# Fitting a minibinder to a DUF4265 protein

A tryptophan offers a partner both a broad aromatic face and a hydrogen-bond donor. One sits on a strand in the binding site of this DUF4265 domain-containing protein from Gammaproteobacteria, here paired with an 83-residue, largely helical minibinder.

Target sequence: MSKIFQRGDYVAIHENPVWRDESDFIIRAYLEENKGRNEWEQLWAKRLDDRRFSLCCIPFFAYNLALGDEVETDGSYVVEGVVRPSGQFTFRIWFGESTRPESKGDVVRQLEAIGASLEWSSDNLLAVSAKGAAQTKEVADYLYSRQNAGDLIYETGRQ

Starting binder: MSKIEKLIEEAKKEGFSEKEIEILKSFLKGKERKEFARFLKSFIKNYPKESSGSSTGKKFSSFFSSKGLKLLKQLQKELEELQ

All structures are computed, and each change in binding reflects how a structure predictor rates that mutant's interface, with nothing measured.

The binder's second and third helices meet the tryptophan, target Trp94, and its loops reach toward a target helix. Each mutant is made from, and compared with, the working design, the best so far.

## Mutant 1

Lys29Glu + Phe39Trp + Lys45Glu + Lys59Arg is expected to reduce affinity sharply. No reliable complex emerges, so only the old contacts offer clues. Binder Phe39, on the third helix, nestles among target Arg92, Ile93, Trp94, Leu125, Ile153, Tyr154 and Glu155, where a larger ring may not fit. The three replaced lysines do less: Lys29 rests against target Glu97, and the others only graze the target. The starting binder remains the working design.

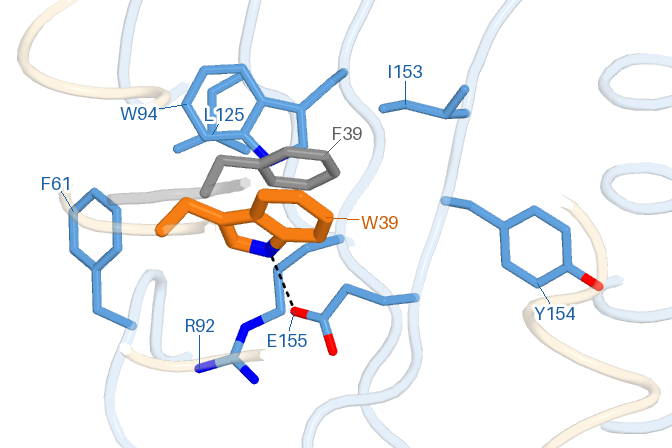
Phe39Trp near target Arg92, Trp94, Leu125 and Ile153, with the old side chain gray, the new one orange and target residues blue. These views use one predicted model apiece and draw its polar contacts as dashes; the text follows the consensus of the predictions, so the two can differ.

## Mutant 2

For Lys19Glu + Glu32Arg + Phe36Leu + Phe39Met, the expectation is a steep fall in affinity, and the binder's placement is uncertain. The swap at 19, on the second helix, turns a salt-bridge partner of target Asp151 into a like charge. The other three replace residues touching target Trp94 and remove two aromatic rings. Either kind of change could be costly.

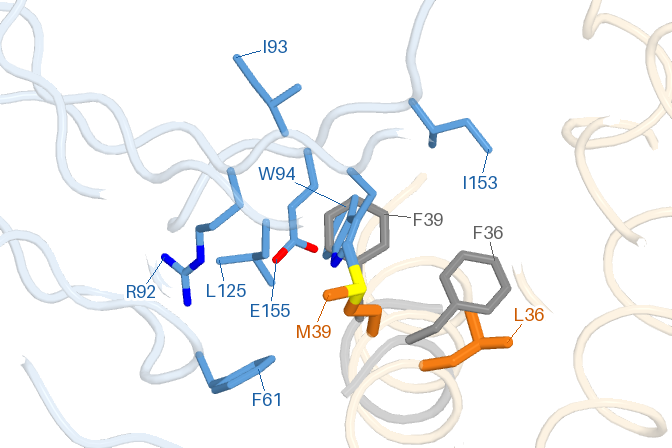
Phe39Met and Phe36Leu with target Arg92, Trp94, Leu125 and Ile153.

## Mutant 3

Lys29Arg + Phe36Trp + Arg38Ser + Lys49Arg is expected to reduce affinity greatly, with no convincing binding mode. Both lysine swaps keep their charge. Serine, however, is too short and neutral to replace binder Arg38, which lies against target Val11 and Phe61 and pairs with target Glu39. The bulkier ring at 36 may also crowd target Trp94.

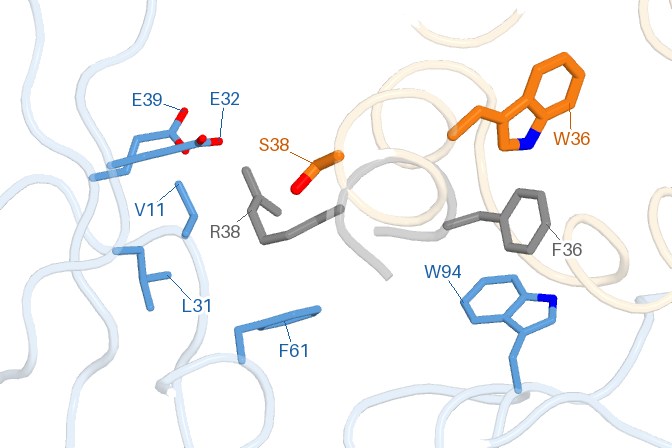
Arg38Ser and Phe36Trp, laid onto the earlier design's pose, with target Val11, Glu39, Phe61 and Trp94.

## Mutant 4

A large drop in affinity is expected from Lys19Arg + Phe36Met + Phe63Leu, which cannot be placed with confidence. Arginine could in principle still pair with target Asp151. That casts suspicion on the lost rings of binder Phe36, against target Trp94, and loop residue Phe63, against target Ile153.

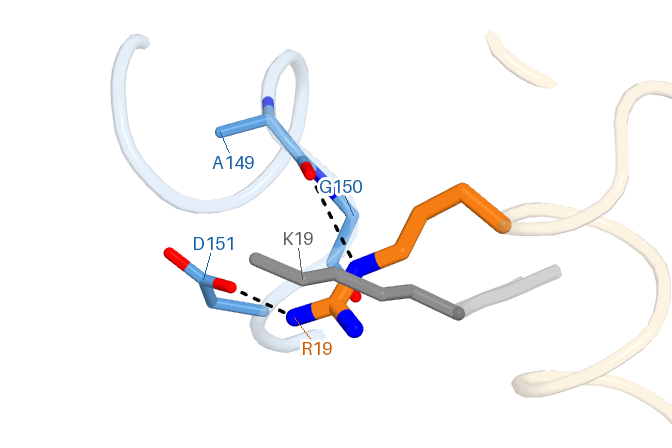
Lys19Arg beside target Ala149, Gly150 and Asp151.

## Mutant 5

Glu22Leu + Phe39Tyr + Glu80Asp + Gln83Glu is expected to reduce affinity severely, and its pose is unresolved. Leucine cannot make the side-chain hydrogen bond that binder Glu22 offers target Ser98, while tyrosine brings a hydroxyl into the close packing around position 39. The swaps near the binder's C-terminus seem less important, since those residues only brush target Lys35.

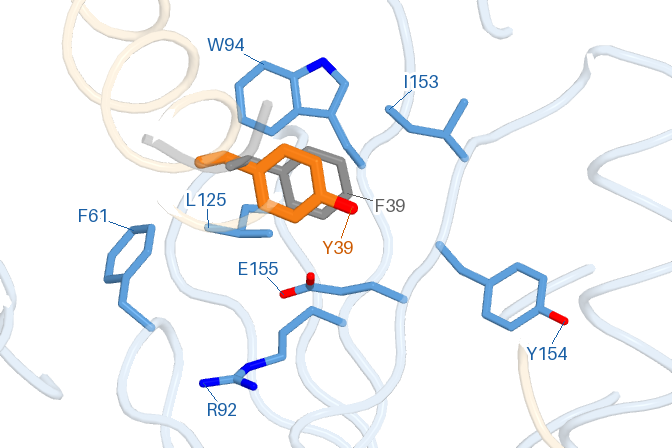
Phe39Tyr among target Arg92, Trp94, Leu125, Ile153 and Glu155.

## Mutant 6

With Lys19Tyr + Phe36Tyr, expected affinity falls far, and no dependable complex forms. Tyrosine at 19 forfeits the salt bridge to target Asp151. At 36 it keeps a ring for target Trp94 but adds a polar tip, which may lack a partner.

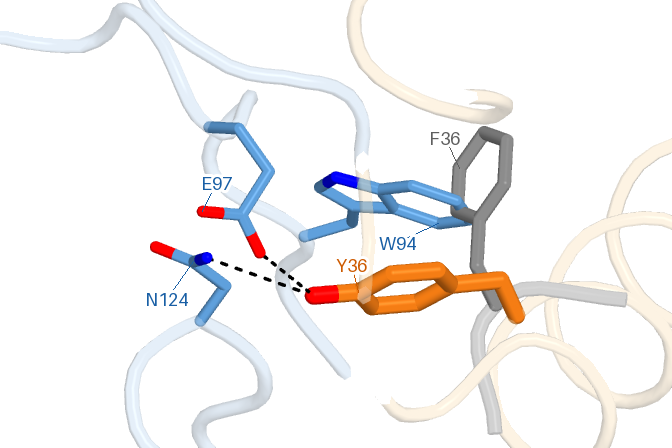
Phe36Tyr near target Trp94, Glu97 and Asn124.

## Mutant 7

Glu20Asp + Glu22Thr + Glu32Lys + Glu35Leu is expected to reduce affinity markedly, leaving the binding mode in doubt. Binder Glu20 hardly meets the target, but the other glutamates make hydrogen bonds: Glu22 to target Ser98, Glu32 to Asn124, and Glu35 to Ser121 and Ser122. Leucine at 35 might preserve packing against target Trp94 and Leu125, yet it cannot satisfy those serines.

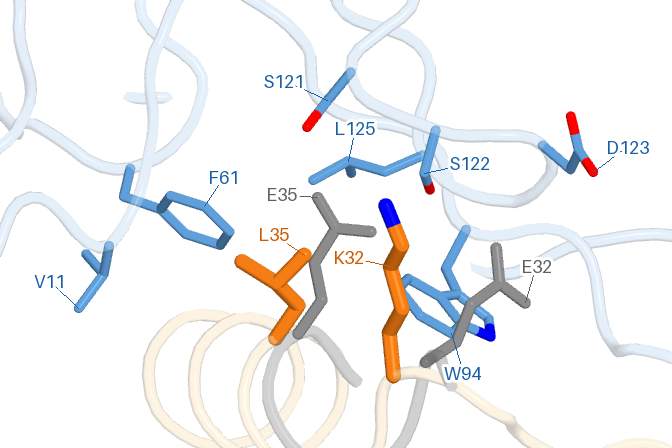
Glu32Lys and Glu35Leu with target Trp94, Ser121, Ser122 and Asp123.

## Mutant 8

Lys19Tyr + Ile23Arg is expected to reduce affinity. The salt bridge to target Asp151 disappears, and binder Tyr19 only skims target Gly150. Binder Ile23 fits against target Gly96, Leu152 and Ile153, whereas arginine makes glancing contact, suggesting that this nonpolar patch suits a compact hydrocarbon. Binder Phe27 takes up contact with target Trp94 as Glu32 loses it.

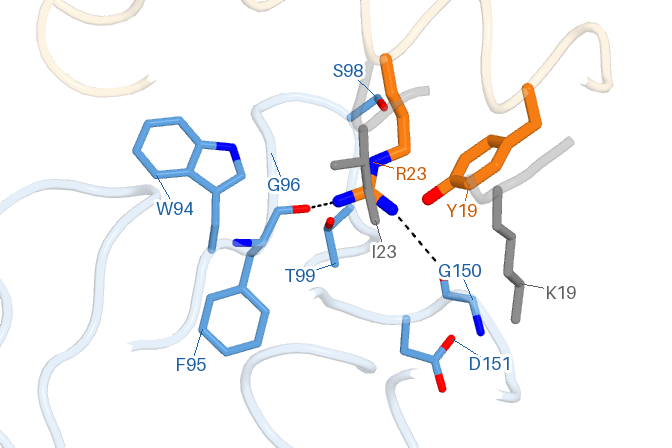
Ile23Arg and Lys19Tyr near target Gly96, Gly150 and Asp151.

## Mutant 9

A major loss of affinity is expected for Phe36Tyr + Phe39Tyr + Lys59Tyr, and no trustworthy pose results. Binder Lys59 scarcely reaches target Tyr144, so the likelier cause is the pair of hydroxyls added beside target Trp94. Burying a hydroxyl is costly unless it finds a hydrogen bond.

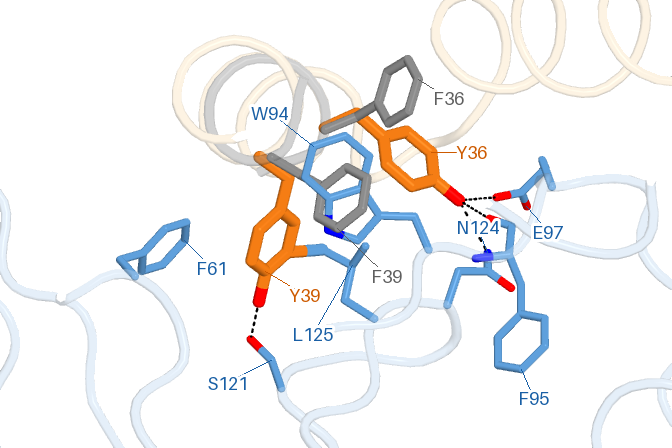
Phe39Tyr and Phe36Tyr around target Trp94, Asn124 and Leu125.

## Mutant 10

Glu35His + Phe39Leu is expected to reduce affinity, and its placement is also uncertain. Histidine may not reproduce binder Glu35's bonds to target Ser121 and Ser122, and leucine offers less surface than Phe39 to target Trp94 and Leu125. The starting binder is still the working design.

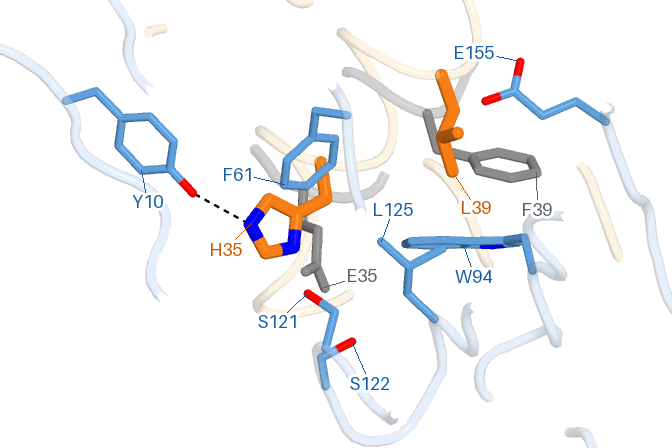
Phe39Leu and Glu35His with target Trp94, Ser121, Ser122 and Leu125.

## Mutant 11

Glu22Asn + Ser42Asn + Lys45Arg is expected to enhance affinity. On the third helix, Asn42 keeps serine's contacts with target Tyr63, adds a hydrogen bond to the backbone of target Phe61 and touches Glu155. Binder Arg45 settles against Tyr63, which Asn46 no longer touches, and binder Asn22 rests on target Ser98 without the former hydrogen bond. The longer reach at 42 and 45 plausibly helps, though no swap is tested alone. All three enter the working design.

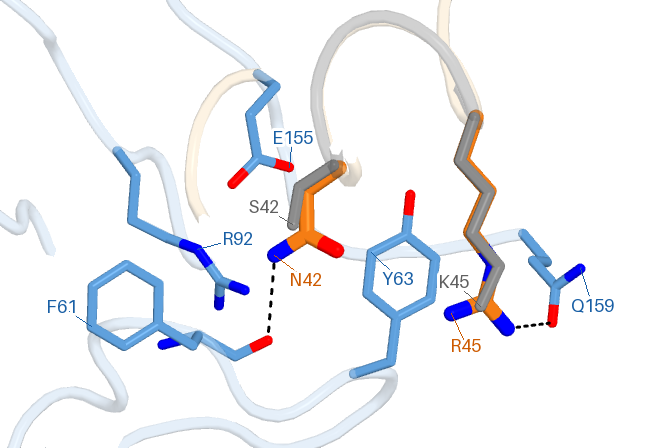
Ser42Asn and Lys45Arg near target Phe61, Tyr63 and Glu155.

## Mutant 12

Asn42Ala + Phe43Leu + Arg45Leu is expected to reduce affinity. Binder Ala42 still touches target Tyr63 but loses the hydrogen bonds, Leu43 keeps target Glu155 but misses Tyr154, and Leu45 has no lasting contact. Binder Lys29 gains a salt bridge with target Glu97, apparently too little to compensate. Mutant 11 stays the working design.

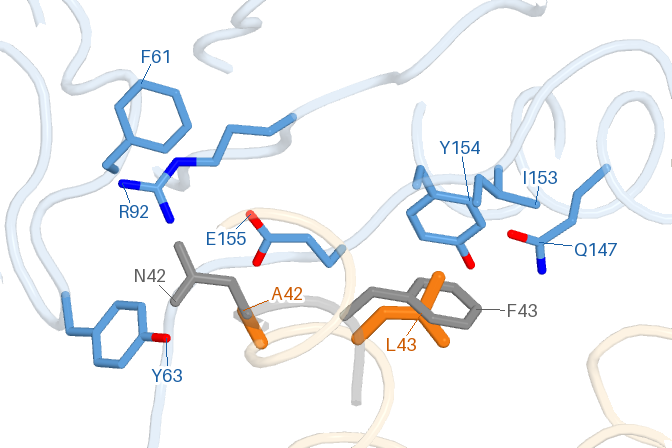
Asn42Ala and Phe43Leu with target Phe61, Tyr63, Tyr154 and Glu155.

## Mutant 13

Enhanced affinity is expected from Glu32Ala + Ser51Gly + Gly53Ala + Phe64Lys. Binder Ala32 trades a hydrogen bond to target Asn124 for packing on Trp94, and removes a negative charge from an acidic neighborhood. In the loop, Gly51 makes no steady contact, Ala53 grazes target Tyr144, and Lys64 meets target Gln147 more lightly than phenylalanine does. Binder Ser61 now lies against Gln147, and both it and Lys59 form backbone hydrogen bonds with target Asn148. Either region could explain the gain, and all four swaps are kept.

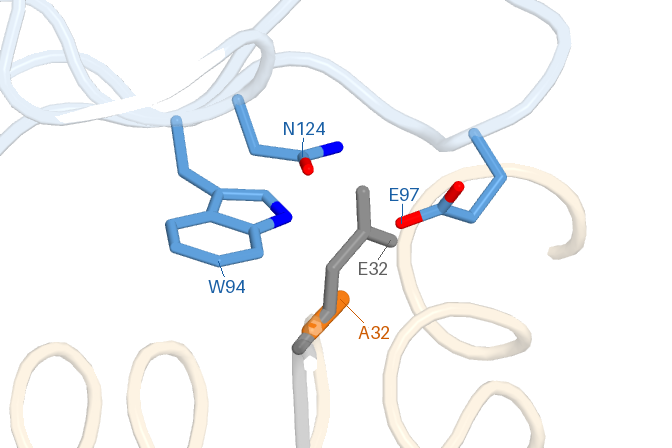
Glu32Ala beside target Trp94, Glu97 and Asn124.

## Mutant 14

Ala32Met + Gly51Ala + Phe60Tyr is expected to leave affinity essentially unchanged. Binder Met32 extends from target Trp94 to Glu97 and Asn124, Ala51 stays clear, and Tyr60 brushes target Tyr144 and Asn148. Binder Asn46 also gains hydrogen bonds to target Tyr63 and Thr156. The added contacts bring no clear predicted benefit, so mutant 13 remains the working design.

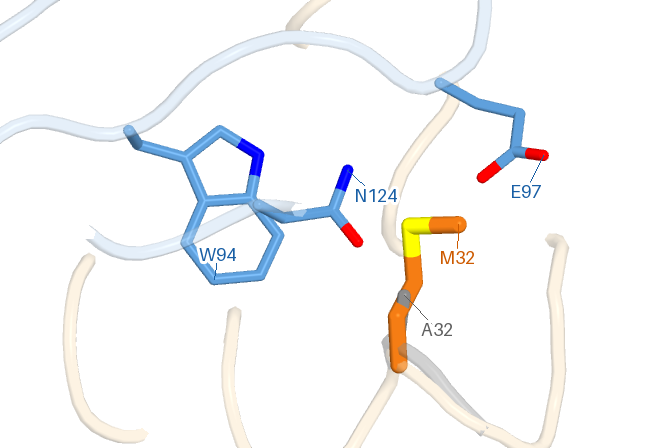
Ala32Met with target Trp94, Glu97 and Asn124.

## Mutant 15

Lys29Asp + Gln76Leu is expected to enhance affinity. The contacts do not explain why: binder Asp29 replaces a salt bridge to target Glu97 with a like-charge encounter, and Leu76, on the fourth helix, has no persistent target contact. Binder Asn46 gains a hydrogen bond to target Thr156, while Lys59 loses its bond to Asn148. This mutant becomes the working design.

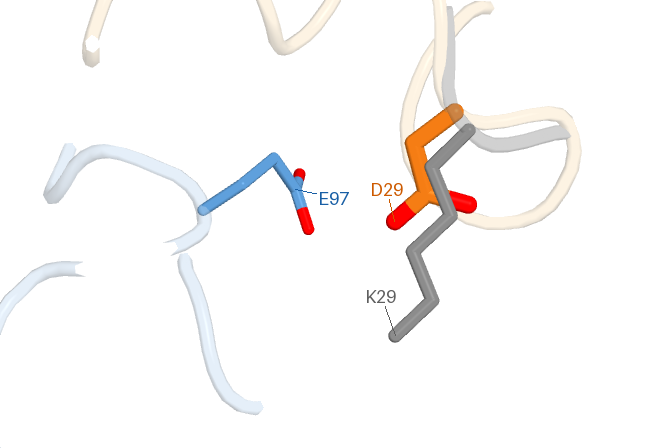
Lys29Asp next to target Glu97.

## Mutant 16

Ala32Ser + Asn46Ser + Phe63Val + Lys64Gln is expected to reduce affinity substantially. Binder Ser32 keeps target Trp94 and bonds to Glu97, but the shorter Ser46 loses target Thr156, retaining a backbone bond to Tyr63. Binder Val63 and Gln64 lose hold of the target. Although binder Phe60 moves onto target Ile153 and Lys58 onto Tyr144, Phe43 leaves Ile153 and Ser61 loses its bond to Asn148. The loop appears to reseat less favorably, and the swaps are dropped.

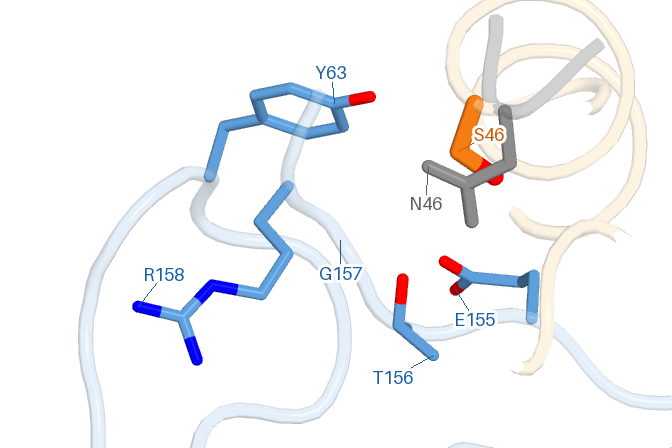
Asn46Ser near target Tyr63, Glu155 and Thr156.

## What the target wants

The best design is mutant 15, which also carries the swaps of mutants 11 and 13. Its interface is confidently modelled, and its expected affinity is far above that of the start.

Final binder: MSKIEKLIEEAKKEGFSEKEINILKSFLDGKARKEFARFLKNFIRNYPKEGSASSTGKKFSSFKSSKGLKLLKQLLKELEELQ

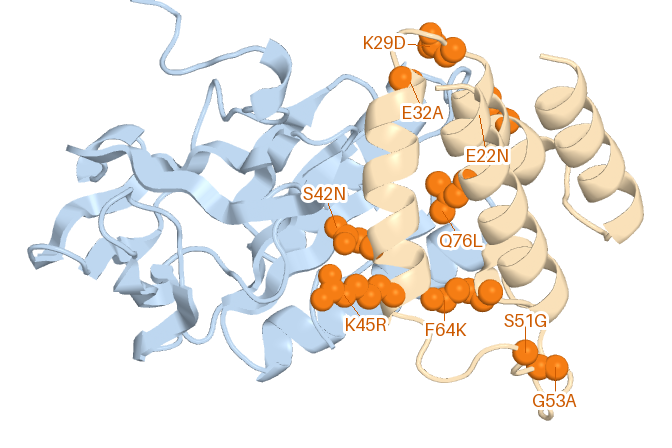
The whole final complex, with the target pale blue, the binder pale orange and side chains that differ from the start as orange spheres.

The predictions favor a nonpolar core of binder Phe36 and Phe39 against target Trp94, with Ile23, Phe43 and Phe63 gathered at target Ile153. Every mutant altering one of these fares worse, although always alongside other swaps.

Around that core, they favor polar side chains of suitable reach: binder Lys19 for target Asp151, Asn22 for Ser98 and Thr99, Glu35 for Ser121 and Ser122, and Arg38 for Glu39. Binder Asn42, Arg45 and Asn46 address target Tyr63 and the nearby backbone. Alanine suffices at binder position 32, and methionine there appears tolerated.

The predictions argue against resizing the core phenylalanines or adding hydroxyls to those at 36 and 39, placing a long charged residue at 23, and stripping the binder's polar partners from 19, 35, 38 and 42.